# Minibinder variants against P53 and DNA damage-regulated protein 1

The starting design is a 65-residue minibinder that lays its second strand alongside a strand of the target, P53 and DNA damage-regulated protein 1 from Digenea. All structures and binding effects described here are computed, not measured.

Target sequence: MTLNVEQQKLISHLEQIEEVGELVLAKQEQCVQCDKSRQHTREALRALFKLQNTSKHWIMLSNQFFCVPHDNLKQALEDDLKVYNNEIEKNRKEIKEDIKLLNELEGTTCLKGFDLISLSKADTDVF

Starting design: MEVYIVLFRNLNEDSDEYDILLIFWAKDIEEAYEFAVRFLEEEADEDEEWEIEIGGNKFTYRVRK

Predicted starting complex, target first:
Amino acid sequence: MTLNVEQQKLISHLEQIEEVGELVLAKQEQCVQCDKSRQHTREALRALFKLQNTSKHWIMLSNQFFCVPHDNLKQALEDDLKVYNNEIEKNRKEIKEDIKLLNELEGTTCLKGFDLISLSKADTDVF
Amino acid sequence: MEVYIVLFRNLNEDSDEYDILLIFWAKDIEEAYEFAVRFLEEEADEDEEWEIEIGGNKFTYRVRK
């Protein structure tokens, strides 16, 4: 089946819109997962604060057990919060930029045409 | 992957002491429980019964070695 040049351009344009939309959804999911990790880290810090009289804590990391000083563990968790906060901020900014691009691409589709139904008919002409 | 806080209490002793394990990183509470059991197998004495508390859920485990 051979599509004319205008039909090929429209299909390529719609594919670009789909790609950008998929990127937005992926980044939204990454942000959700990062926020879950951030909340659990906050919970760990709250629990650690209640245990500040204990000088060392057992932790499980990378399939091994370690006994780590309280202050070192606290600092590591606080550093993790900074990483999560920065990653969430970065992802939200990128999502905003991608949504802006998506809106621009969809606006161009509306201007070129109305005729997405005609494109679907062309795809089925082969039968 | 999440952080889990595990409390252990030895049921064979007349003590209110808790041992604490912080698990970085478990997929879910079931995996955290498996790590908690492994900790007891490595650190506790044979045939002791321990209470394992994870996220407000309590479990009883007897060390088998």

The backbone of binder Leu22 hydrogen-bonds to the backbones of target Trp58 and Met60, and binder Phe24 also pairs with Met60. The binder's first helix sets Phe35, Arg38, Phe39 and Glu42 against a patch formed by target Trp58, Met60, Asn63 and Phe65. From the binder's first strand, Ile5 reaches Ala44 on a target helix.

1. Leu21Gln replaces a leucine in the binder's second strand that rests against target Trp58, Ile59 and Phe65. The variant underperforms the starting design in silico. No reliable binding pose emerges, probably because a polar amide is a poor partner for these nonpolar side chains.

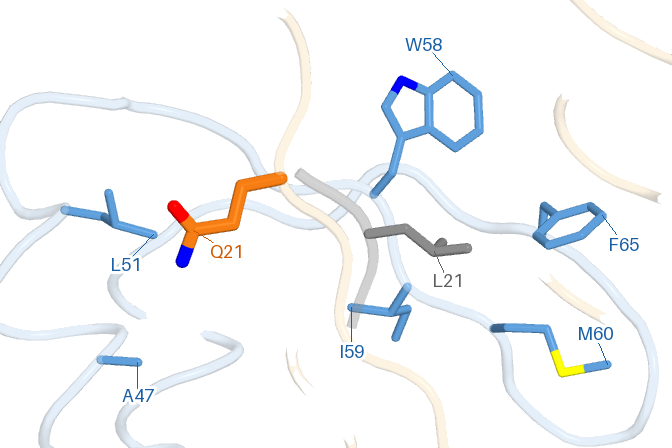
Leu21Gln is laid onto the earlier design's pose, with the old side chain in gray, the new one in orange and target residues including Trp58, Ile59 and Phe65 in blue. Only one of the repeated predictions is pictured each time, with dashes for its possible hydrogen bonds; the discussion ignores those that don't recur across predictions.

2. Phe39Ile changes the residue in the binder's first helix that lies against target Trp58 and Phe65. It is predicted to destabilize the complex, and the binder's placement becomes uncertain. Isoleucine is still hydrophobic, but its shorter, branched side chain may not meet the target's rings as a flat phenyl group does.

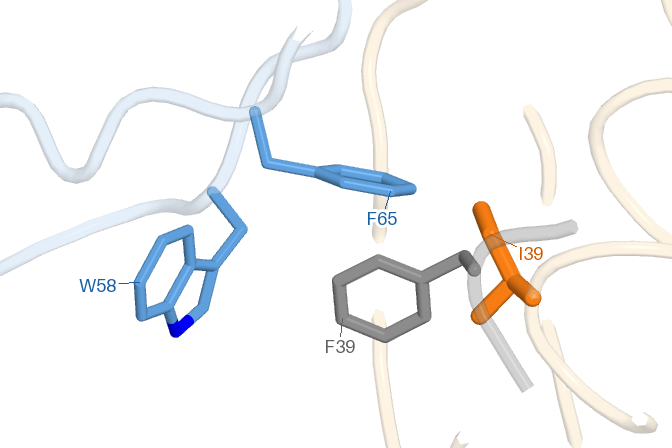
Phe39Ile is shown with target Trp58 and Phe65.

3. Arg38Thr shortens a binder helix residue that hydrogen-bonds to target Asn63, including its backbone, and leans on target Phe65. In silico, it underperforms the starting design. There is no dependable model of the new contacts, but threonine is likely too short to reach the target loop.

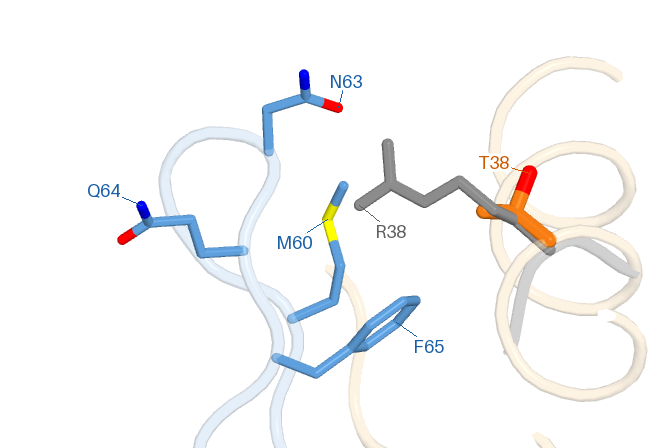
Arg38Thr is overlaid on the earlier design's pose near target Asn63, Gln64 and Phe65.

4. Phe39His puts a different ring where the binder's phenylalanine meets target Trp58 and Phe65. The predicted effect is destabilizing, with no well-defined bound arrangement. Histidine is smaller and more polar, which suggests that aromatic character alone is not enough here.

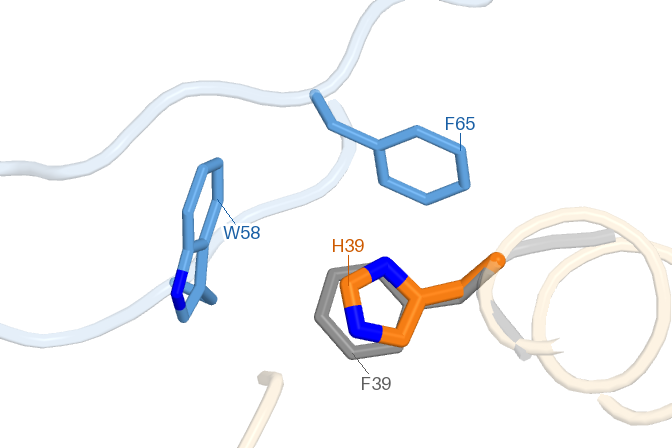
Phe39His is laid onto the earlier design's pose beside target Trp58 and Phe65.

5. Phe35Met exchanges the ring on the binder's helix that touches target Met60 for a flexible, sulfur-containing chain. This variant underperforms in silico and cannot be placed on the target with confidence. The rigid ring may give Met60 a broader, steadier surface than another methionine can.

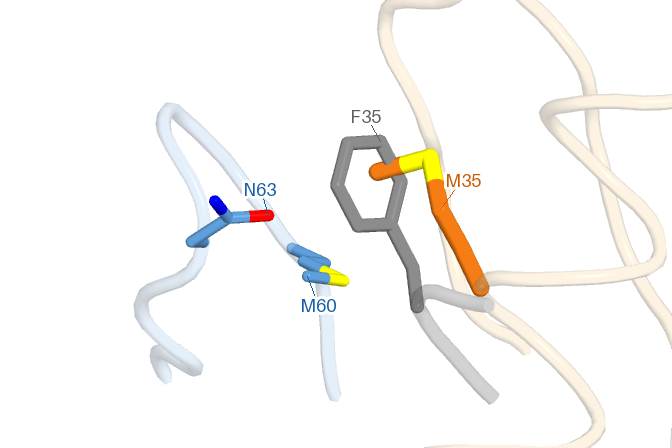
Phe35Met appears with target Met60 and Asn63.

6. Phe39Glu introduces a negative charge where the binder contacts target Trp58 and Phe65. The change is predicted to destabilize the complex. Its contacts remain unresolved, though burying a carboxylate against aromatic rings would likely strip it of water with little in return.

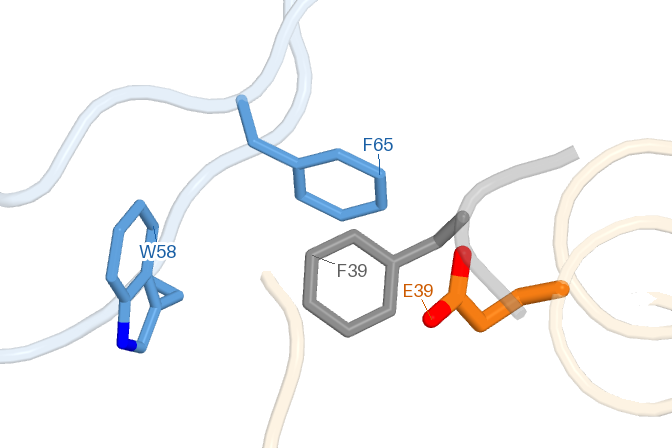
Target Trp58 and Phe65 are drawn around Phe39Glu.

7. Arg38Phe puts an aromatic ring in place of the binder arginine that engages target Asn63 and Phe65. Compared with the starting design, it underperforms in silico, and no trustworthy pose results. Phenylalanine has bulk but no side-chain hydrogen-bond donor, so together with the threonine result this suggests a need for both reach and a polar tip.

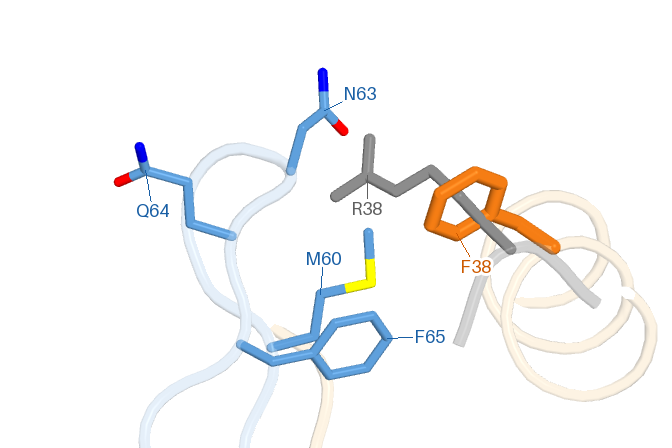
Arg38Phe is shown near target Met60, Asn63 and Phe65.

8. Leu22Ile moves the branch point of a binder strand residue that pairs with target Trp58 and Met60 and touches target Ile59 and Leu73. The complex is predicted to be less stable, and its geometry is left in doubt. Isoleucine generally suits strands, so side-chain fit is a likelier cause than backbone preference.

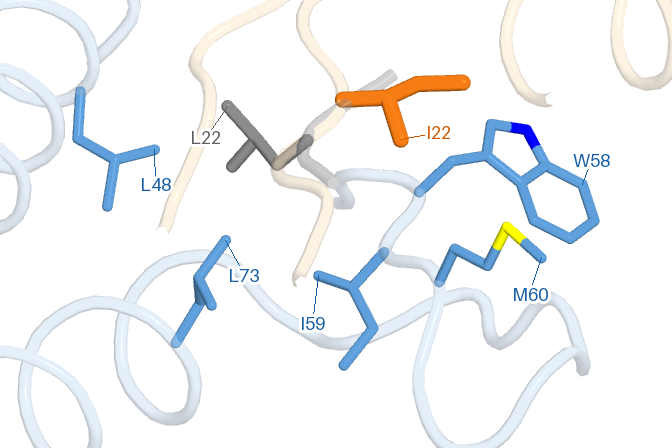
Leu22Ile appears among target Trp58, Ile59, Met60 and Leu73.

9. Phe39Ser leaves a small hydroxyl-bearing side chain where the binder's ring covers target Trp58 and Phe65. It underperforms in silico, with no convincing docked structure. Like the other replacements at this position, serine lacks the broad nonpolar face that the patch appears to need.

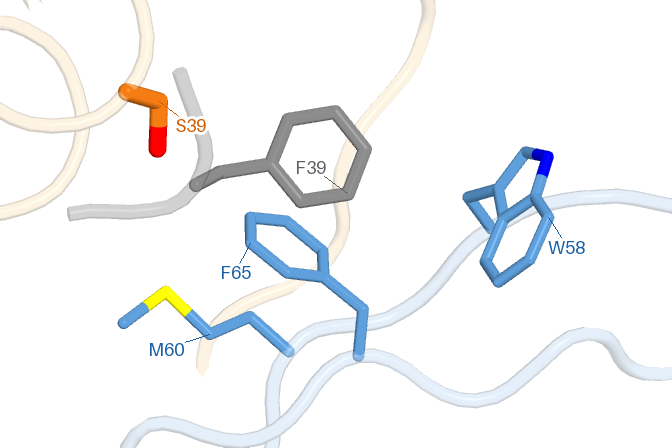
Phe39Ser is shown with target Trp58, Met60 and Phe65.

10. Leu22Tyr enlarges the binder side chain next to target Ile59 and Leu73. This is predicted to destabilize the complex, so the starting design remains the best design so far. The variant has no reliable pose, but a bulky phenol, like the differently branched isoleucine, may fit poorly in a space that suits leucine.

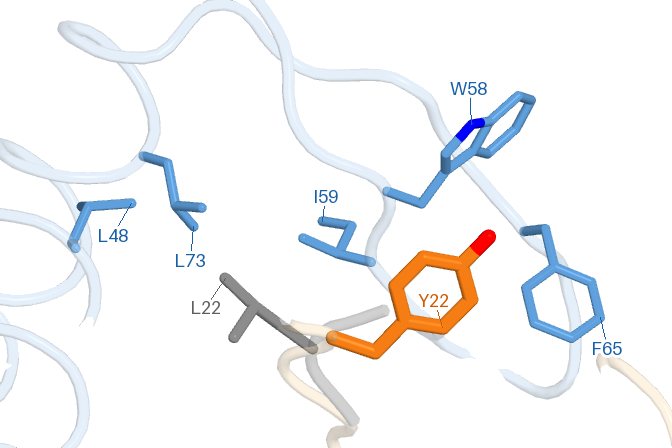
Leu22Tyr is drawn with target Leu48, Trp58, Ile59 and Leu73.

11. Val3Leu lengthens a residue in the binder's first strand that only grazes target His40. The variant outperforms the starting design in silico by a wide margin and becomes the best design so far. Leu3 sits against target His40 and Thr41, binder Glu2 gains contact and a salt bridge with target Lys36, and binder Tyr18 gains a backbone hydrogen bond to target Ser55. The modelled strand pairing also shifts, with binder Ile23 now holding the backbone bonds to target Trp58 and Met60. The longer side chain probably anchors the first strand on the target helix, though the gain may owe as much to the wider rearrangement that comes with it.

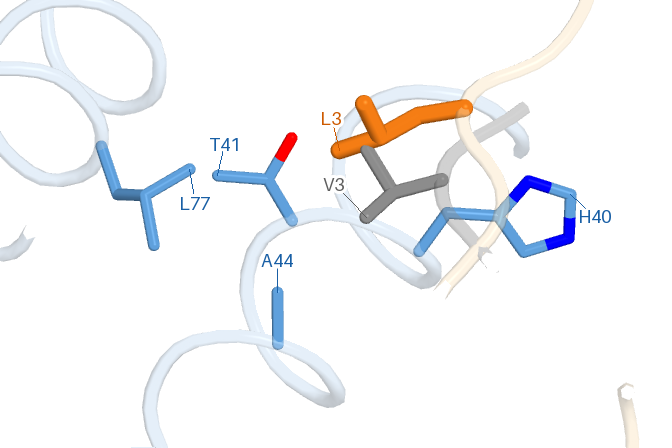
Val3Leu is shown with target His40, Thr41, Ala44 and Leu77.

12. Leu21Ile is made on the Val3Leu design, where binder Leu21 now faces target Ala47 and Leu48 and pairs with the backbones of target Lys56 and Trp58. Predicted stability is about the same, and the change is not carried forward. Isoleucine keeps those contacts and adds target His57. In this arrangement, either aliphatic side chain seems to serve.

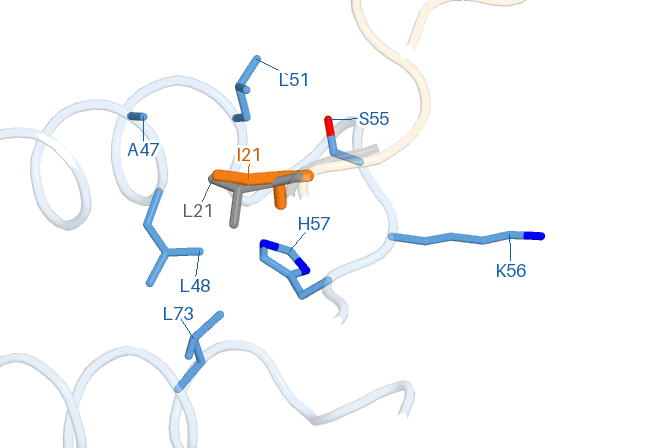
Leu21Ile appears beside target Ala47, Leu48, Lys56 and His57.

13. Phe39Ile is now applied to the Val3Leu design, in which the binder's ring still lies on target Trp58 and Phe65. It underperforms the best design so far by a large margin in silico, and the binder loses its well-defined position. The added contacts along the target helix apparently cannot make up for the missing ring.

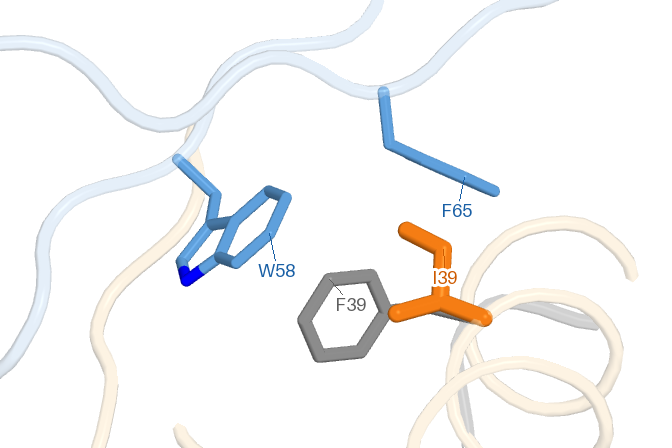
Phe39Ile is overlaid on the earlier design's pose with target Trp58 and Phe65.

14. Ile23Leu alters the binder strand residue that pairs with target Trp58 and Met60 and touches target Leu73. It is predicted to stabilize the complex, making Val3Leu+Ile23Leu the best design so far. Leu23 keeps those interactions and also reaches target Ala44 and Leu77. Elsewhere, backbone hydrogen bonds are lost from binder Tyr18 to target Ser55, and from binder Asp19 and Leu21 to target Lys56. Leucine branches farther from the backbone, and a better fit against the target's helices may outweigh those losses.

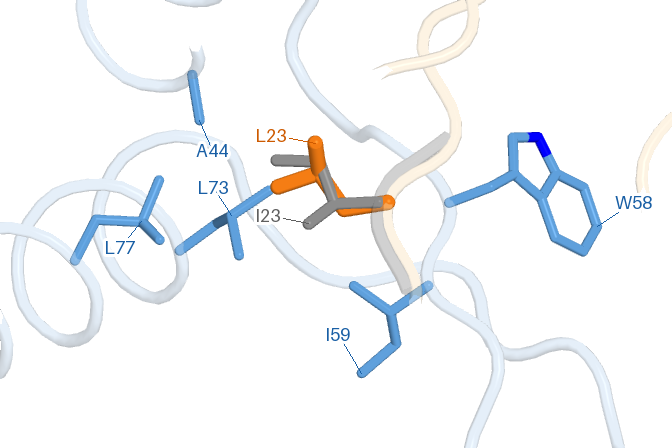
Ile23Leu is drawn with target Ala44, Trp58, Leu73 and Leu77.

15. Ile5Ala trims a side chain in the binder's first strand that contacts target Glu43 and Ala44. In silico, the variant outperforms the best design so far, and the change is kept. Ala5 touches only Ala44. Binder Glu2 gains a hydrogen bond to target Ser37, binder Tyr4 meets target His40, and the side chain of binder Leu3 trades target His40 for Ala44. Binder Leu21 and Leu23 lose touch with target Leu51 and Ala44, respectively. The smaller residue plausibly lets the strand settle more comfortably along the target helix.

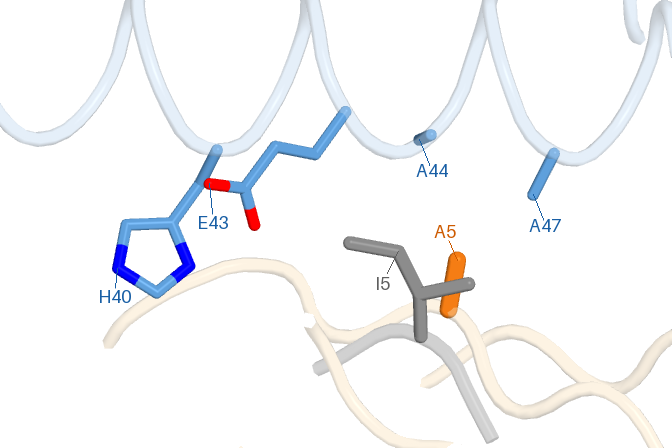
Ile5Ala is shown with target His40, Glu43, Ala44 and Ala47.

16. Phe24Leu, made on Val3Leu+Ile5Ala+Ile23Leu, replaces a ring in the binder's second strand that rests on target Met60. The variant performs about the same in silico and is not adopted. Leu24 only brushes Met60, binder Leu7 loses contact with target Leu51, and target Lys50 loses both its contact with binder Tyr18 and its salt bridge with binder Glu53. The contacts do not explain why these losses cost so little.

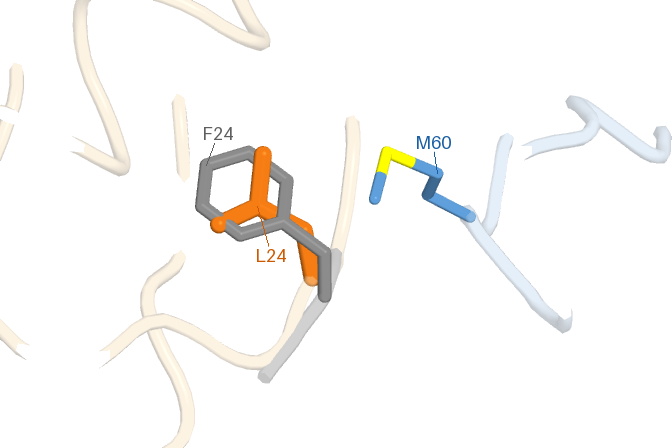
Phe24Leu appears next to target Met60.

The best design overall is Val3Leu+Ile5Ala+Ile23Leu, which far outperforms the starting design in silico and has a confidently predicted interface.

Final design: MELYAVLFRNLNEDSDEYDILLLFWAKDIEEAYEFAVRFLEEEADEDEEWEIEIGGNKFTYRVRK

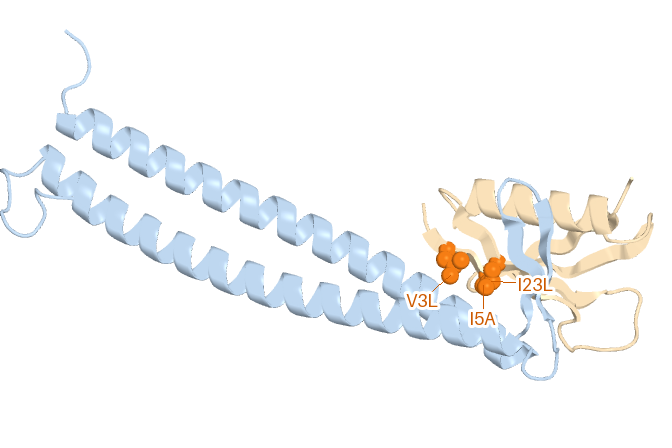
The whole final complex is shown with the target in pale blue, the binder in pale orange and the side chains changed by Val3Leu+Ile5Ala+Ile23Leu as orange spheres.

The predictions favor a binder that pairs its second strand with target Trp58 and Met60 and supports that pairing with nonpolar side chains. Leucine is preferred to isoleucine at binder position 23, near target Leu73. Binder position 21 accepts leucine or isoleucine once Leu3 is present. In the starting arrangement, the only one in which they are tested, glutamine at 21 and isoleucine or tyrosine at 22 are disfavored. Binder position 24 tolerates either phenylalanine or leucine.

Along the target helix around His40 and Ala44, the predictions favor side chains sized to the gap: the longer leucine at binder position 3 and the small alanine at position 5. Binder Glu2 and Glu53 add polar contacts with target Ser37 and Lys50, although no variant tests them directly.

On the binder's helix, the predictions favor keeping Phe35 against target Met60, Arg38 within hydrogen-bonding reach of target Asn63, and Phe39 on target Trp58 and Phe65. The changes to avoid there are a flexible chain in place of the ring at 35, a short or nonpolar residue at 38, and a smaller aliphatic, polar or charged residue at 39.